# Substitutions in a minibinder against a bAvd-like domain-containing protein

A helical tyrosine marks the binding site on the target, a bAvd-like domain-containing protein from Comamonadaceae, where it meets both the first and fourth helices of an 87-residue minibinder. Every structure and effect described here is computed rather than measured.

Target sequence: MALYSDLPIYKHGCDLLSLALDVQTQMPRIFKRSLGEKIHALCVDMLEAMAMANASRGNDRVQQLDTLLQHLRATTAMLRVSHNKRLISPKLWAESVELLDAVGSQAGGWRKQTVGNLSAAPAA

Starting binder sequence: SRGRFDRDQFDPLLRSLKPMDREGAEDARDAIREYERDGGSERDLRRRLRRLLDDAFDDVDDQLRRRPNPDAQRQFDKLRRIMRFLL

Co-folded model of the target and the binder:
Amino acid sequence: MALYSDLPIYKHGCDLLSLALDVQTQMPRIFKRSLGEKIHALCVDMLEAMAMANASRGNDRVQQLDTLLQHLRATTAMLRVSHNKRLISPKLWAESVELLDAVGSQAGGWRKQTVGNLSAAPAA
Amino acid sequence: SRGRFDRDQFDPLLRSLKPMDREGAEDARDAIREYERDGGSERDLRRRLRRLLDDAFDDVDDQLRRRPNPDAQRQFDKLRRIMRFLL
């Protein structure tokens, strides 16, 4: 049986985690232990939230998707700081923007669908 | 369903595990490489990965029991949960 690994959002999340590990390799040592580790931990947090959302339904799933989006916003902010400080290459920054946009769009759509399913529940 | 194993979705998790248990992460990666080289059953690979990773998780649990580290514990718990969902 397929797990959440077949979800497009998980595939993008895995690419984002891989990118976070690459970001750490580009950073000077003093930033690896601070900004780099935080970015990496947030990407793991996003994968966990995706797994928890997949394993839940209804309002619990909405809560997990909101957690995912919160981690995404924090990750975006930290990657933008990394870019502005020239701690990562323009290529890695461009790739991160694409992946962050994909995860955000898919999380937003998944959240909207989940909320819509709650509204469609029969009045019993 | 099409639960086909994809190393690209598993490799970043093994890279994340490596600082906690290098040998365990490398053993799991080697099992994947063996599967890709020799072919075989995806089900057998998943079973082997479950055994290898359970051993690695026990080793990390032992390390954290001896030298507690709340941040490392939280990260490990998340990685373990994610990997178990994949297998």

Binder helix 1 lies along this tyrosine, Y10, and target C14, L17, L21 and D22. Helix 4 covers target Y4, V44 and L47 and the acidic pair D45 and E48. Each step modifies the best design so far and is compared with it; only improvements are carried forward.

## Step 1: R15K and I82V

With this pair in place, binding is expected to fall sharply relative to the starting design. Binder R15 lies against target L21 and forms a salt bridge with D22, while binder I82 rests on target L47 and E48. The variant cannot be placed reliably on the target. Both substitutions shorten a side chain, so lost reach at either position may be responsible.

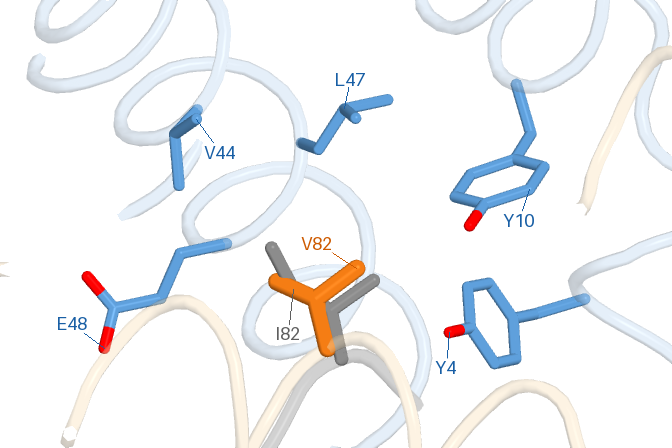
I82V is shown near target Y4, L47 and E48, with the old side chain gray, the new one orange and target residues blue. Throughout, dashed lines are the polar contacts of just the one model drawn; the discussion ignores those that don't recur across predictions.

## Step 2: Q9S and S16T

Predicted affinity for Q9S with S16T is reduced. Binder Q9 hydrogen-bonds to the backbone of target S5 and, through its own backbone, to Y10. Serine loses these bonds but still touches target Y10 and C14. Binder T16 keeps the hydrogen bond to target H40 and adds packing there, while binder L79 loses target V44. Neither substitution can be blamed alone.

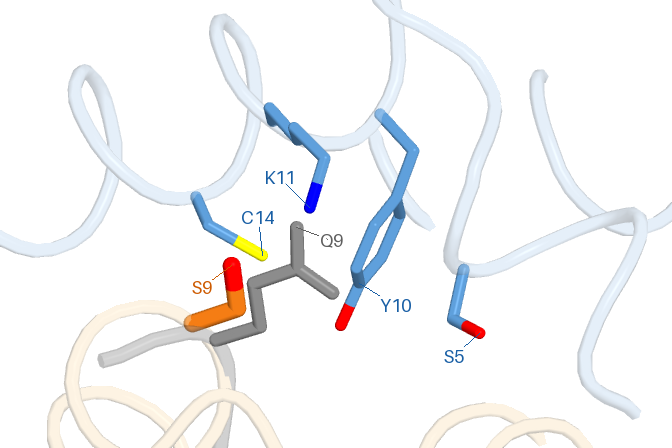
Q9S is shown with target S5, Y10, K11 and C14.

## Step 3: Q75R and K78R

Q75R with K78R is predicted to bring a large loss in affinity. Binder Q75 sits against target V44, and binder K78 contacts target D45 and E48, pairing with the charge of D45. No dependable bound arrangement emerges afterward. Position 78 stays positive, so the difficulty may be arginine's bulk or the new charge beside a nonpolar valine.

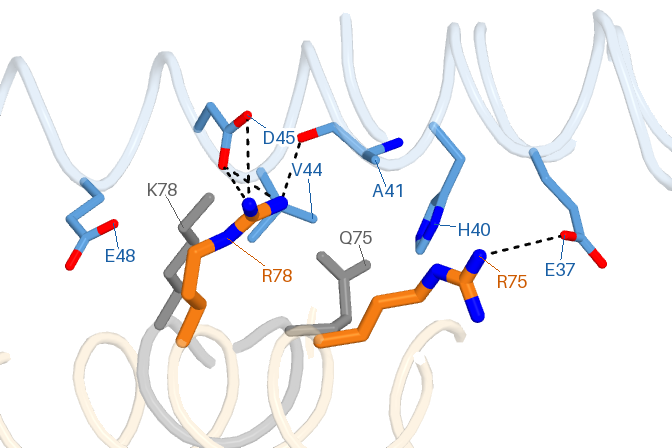
Q75R and K78R are shown near target H40, V44, D45 and E48.

## Step 4: Q9L and P12A

With Q9L and P12A, the binder is expected to bind far less tightly, and its placement becomes uncertain. Leucine lacks the amide that binder Q9 offers target S5, and alanine offers less surface than the proline ring that meets target L17 and S18. Either change could loosen helix 1.

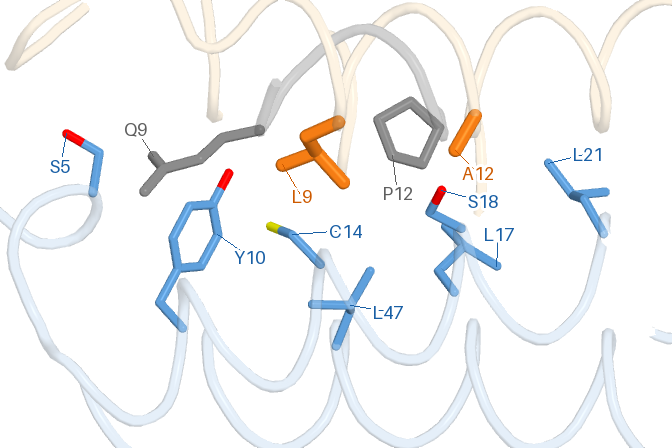
Q9L and P12A are shown near target S5, Y10, L17 and S18.

## Step 5: Q9I

If Q9I is introduced alone, binding is predicted to weaken greatly. Isoleucine touches target S5, Y10, K11 and C14, but the hydrogen bonds to S5 and Y10 disappear. Nonpolar packing appears to be a poor replacement for a polar side chain beside the target backbone.

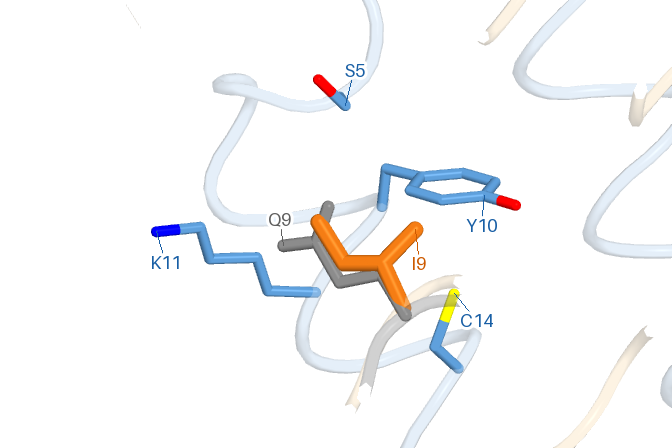
Q9I is shown with target S5, Y10, K11 and C14.

## Step 6: K78L and F85L

Once K78L and F85L are made, binding is expected to decrease steeply. Leucine cannot reproduce the salt bridge from binder K78 to target D45, and it is smaller than the F85 ring that meets target Y4 and A51. Removing a positive charge beside acidic residues is a plausible cost, but the new contacts are unresolved and the two effects inseparable.

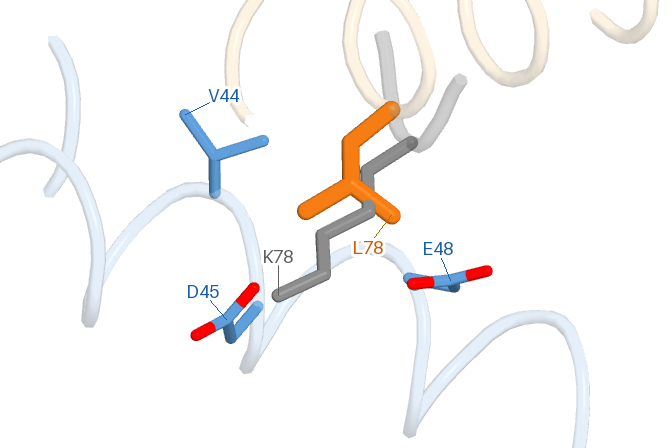
K78L is shown with target V44, D45 and E48.

## Step 7: Q63E and M83F

Modelled affinity for Q63E with M83F is essentially unaltered. Binder positions 63, in helix 3, and 83, in helix 4, make no lasting target contact before or after. Binder F85 gains a contact with target A55, without evident benefit.

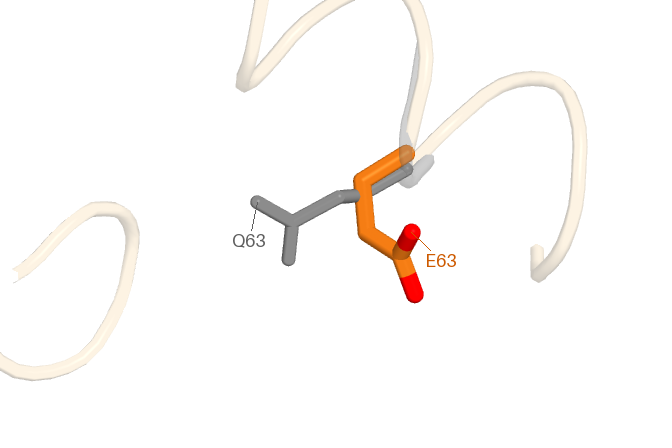
Q63E is shown, with no target residue close enough to draw.

## Step 8: L13Y

The prediction for L13Y is a large loss in affinity. Binder L13, in helix 1, only grazes target Y10, L17 and L47, and the tyrosine variant has no well-defined binding mode. This largely nonpolar space may lack room for a ring and its hydroxyl.

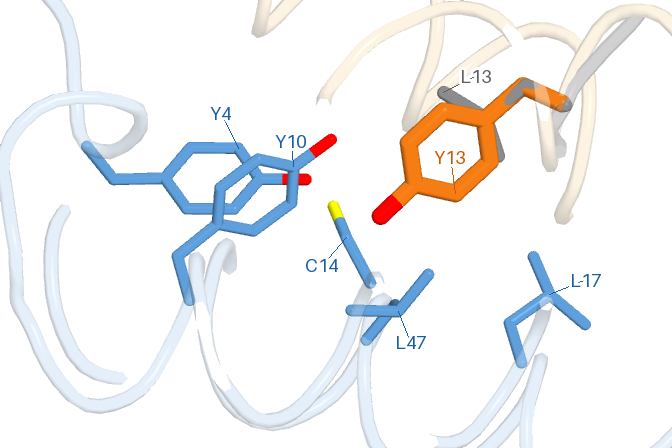
L13Y is laid onto the earlier design's pose near target Y10, L17 and L47.

## Step 9: R15V

With R15V, the binder is expected to bind much less tightly. Valine cannot pair with target D22 and is probably too short to lie along L21 as arginine does. Although the variant's contacts are uncertain, this single substitution points to a need for length, charge or both.

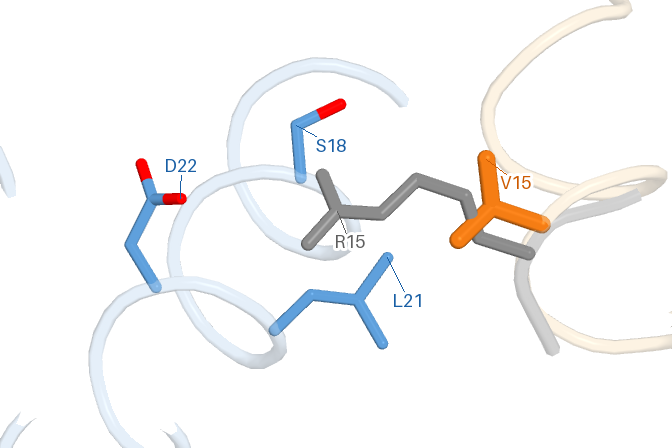
R15V is shown with target S18, L21 and D22.

## Step 10: D8E and L79A

If D8E and L79A are introduced, predicted binding weakens severely. Binder D8 only brushes target C14, whereas binder L79 rests against target V44. Trimming the leucine may remove support from the interface or the binder's fold, but no reliable complex is obtained, and D8E may also contribute.

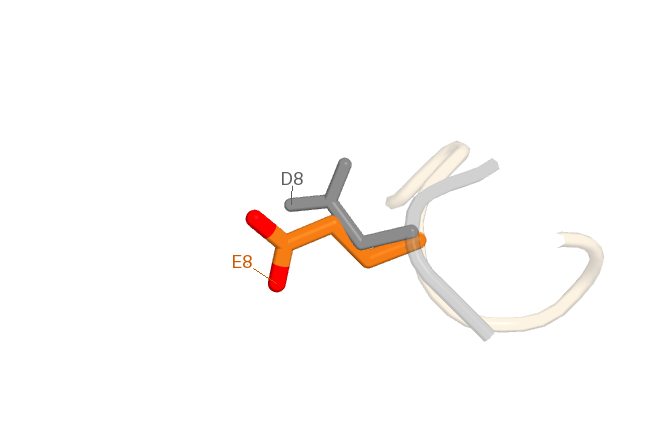
D8E is laid onto the earlier design's pose, with no target residue close enough to draw.

## Step 11: Q9N and L86M

Once Q9N and L86M are made, binding is expected to stay level with the best design so far, still the starting sequence. Binder N9 retains only packing against target C14, binder M86 keeps target Y10 but loses S5, and binder L79 leaves target V44. These losses do not explain the neutral result, and they suggest that the hydrogen bonds at position 9 are not always required.

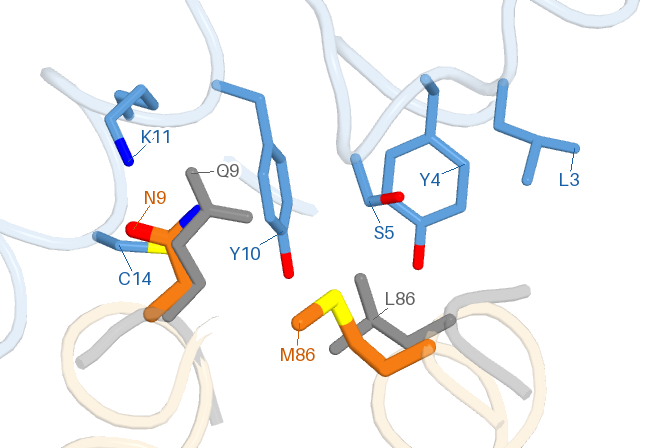
Q9N and L86M are shown near target S5, Y10 and C14.

## Step 12: D21A

Predicted affinity for D21A is improved, and the substitution is carried forward. This binder loop position has no persistent target contact as either residue, so contacts do not explain the gain. An effect on loop conformation, or less negative charge opposite an acidic site, is possible.

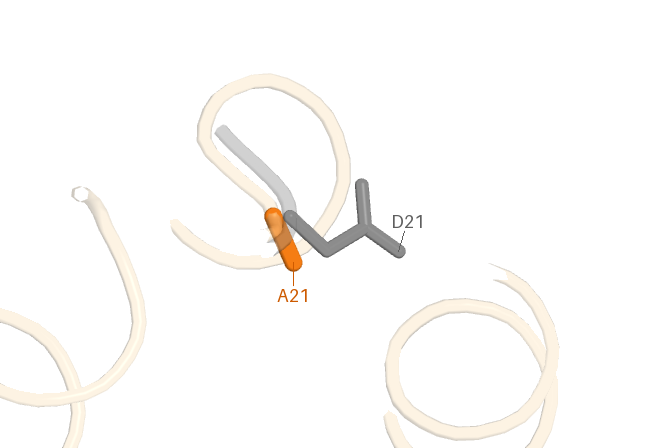
D21A is shown, with no target residue near enough to include.

## Step 13: Q9I

On the D21A background, Q9I is predicted to lose affinity. Isoleucine keeps contact with target Y10 and C14 but gives up glutamine's packing against S5 and its hydrogen bonds to S5 and Y10. As in step 5, a branched nonpolar side chain seems ill suited here.

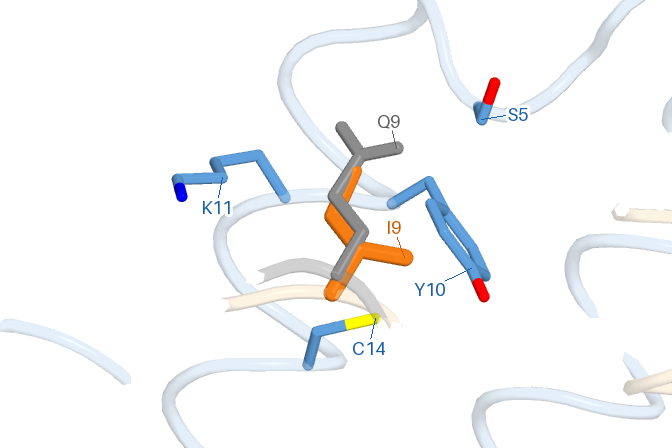
Q9I is shown beside target S5, Y10, K11 and C14.

## Step 14: P12F and R15W

With P12F and R15W, the binder is expected to bind far less tightly. Large aromatics replace the compact proline against target L17 and S18 and the arginine against L21 and D22. The variant finds no convincing position on the target, perhaps through crowding, loss of the salt bridge, or both.

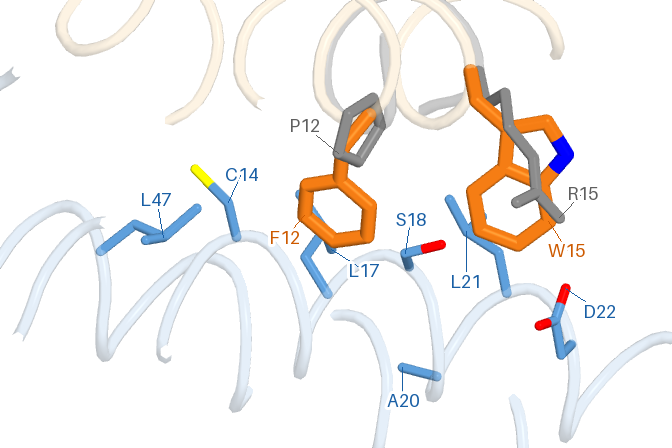
P12F and R15W are laid onto the earlier design's pose near target L17, S18, L21 and D22.

## Step 15: Q75M and R81G

If Q75M and R81G are introduced, binding is predicted to stay about the same, and the pair is not kept. Binder Q75 touches target A41 in the best design so far, whereas methionine spans H40, A41 and V44. Glycine removes the salt bridge from binder R81 to target E48, and binder L13 and L79 lose target L17 and V44, respectively. Gains and losses may cancel.

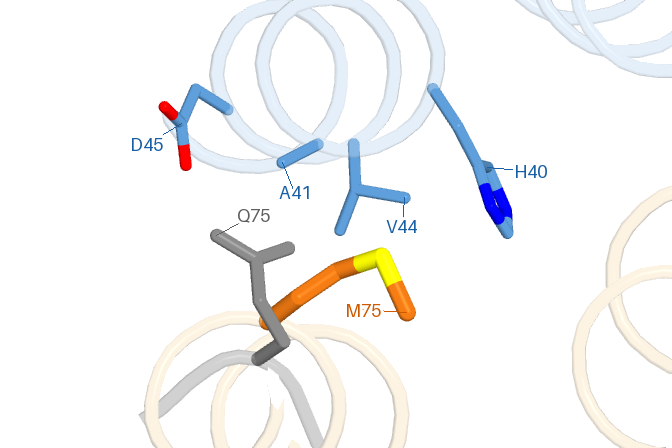
Q75M is shown with target H40, A41, V44 and D45.

## Step 16: Q75M and R84G

Once Q75M is paired with R84G, binding is expected to increase, and both are carried forward. Methionine again spans target H40, A41 and V44, with the same losses at binder L13 and L79. Binder position 84 has no stable target contact before or after. Comparison with step 15 suggests that flexible nonpolar packing helps when R81 is preserved, although R84G may contribute in its own right.

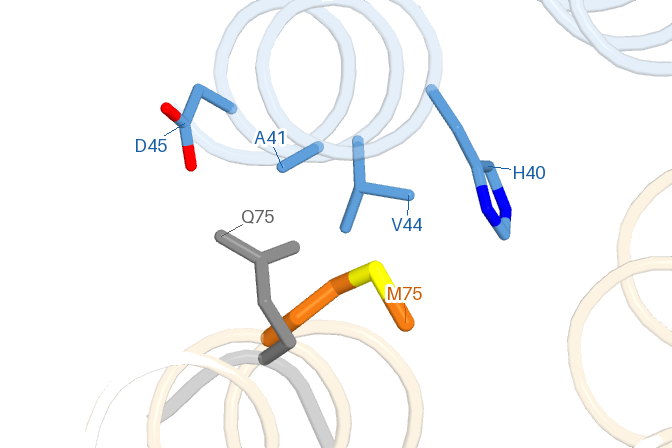
Q75M is shown beside target H40, A41, V44 and D45.

## Step 17: R15N and F85Y

Computed affinity for R15N with F85Y is reduced. Binder N15 scarcely reaches target L21 and loses arginine's hydrogen bond to S18 and salt bridge with D22; binder P12 also loses target S18. Binder Y85 preserves the ring's contacts with target Y4 and A51, making R15N the likelier cause, consistent with step 9.

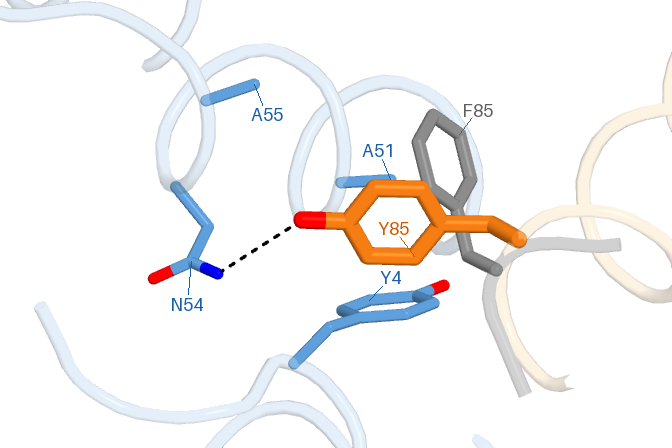
F85Y is shown with target Y4, A51, N54 and A55.

## Step 18: E42D and F85I

The prediction for E42D with F85I is a gain in affinity, and both are retained. Binder position 42, in helix 3, makes no sustained target contact as either acid. Binder I85 keeps target Y4 but loses A51. The contacts do not account for the gain, and neither substitution can be credited alone.

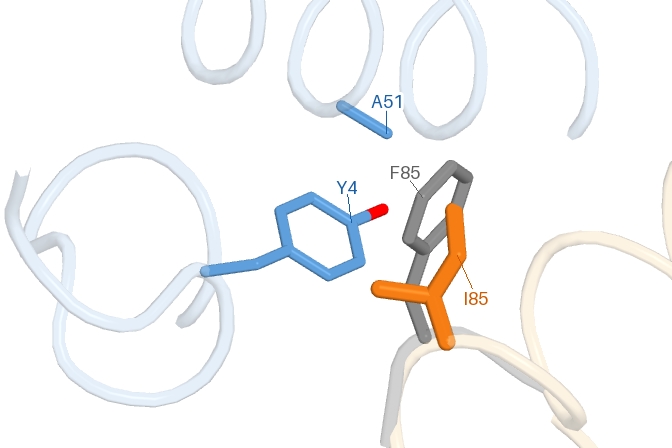
F85I is shown with target Y4 and A51.

## The design with D21A, E42D, Q75M, R84G and F85I

The best design overall comes from step 18 and is predicted to bind far more tightly than the starting binder, with a confidently modelled interface.

Final binder sequence: SRGRFDRDQFDPLLRSLKPMAREGAEDARDAIREYERDGGSDRDLRRRLRRLLDDAFDDVDDQLRRRPNPDAQRMFDKLRRIMGILL

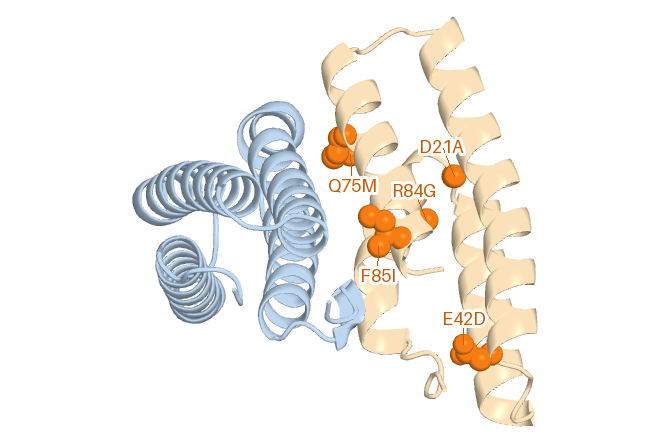
The final complex is shown with the target pale blue, the binder pale orange and the side chains that differ from the start as orange spheres.

On binder helix 1, the predictions favor a polar amide at position 9 beside target Y10, a compact proline at 12 against target L17 and S18, and arginine at 15 reaching across target L21 to D22. A small hydroxyl side chain at 16 hydrogen-bonds to target H40.

On helix 4, the favored design places methionine at 75 over target H40, A41 and V44, with lysine at 78 and arginine at 81 facing the acidic patch of target D45 and E48. Binder I82, I85 and L86 supply nonpolar packing around target Y4.

The predictions most directly disfavor isoleucine at binder position 9, tyrosine at 13 and a short, uncharged residue at 15. Paired substitutions also caution, less specifically, against aromatics at 12 and 15, arginines at 75 and 78, removing the charge at 78, and shrinking L79 or I82.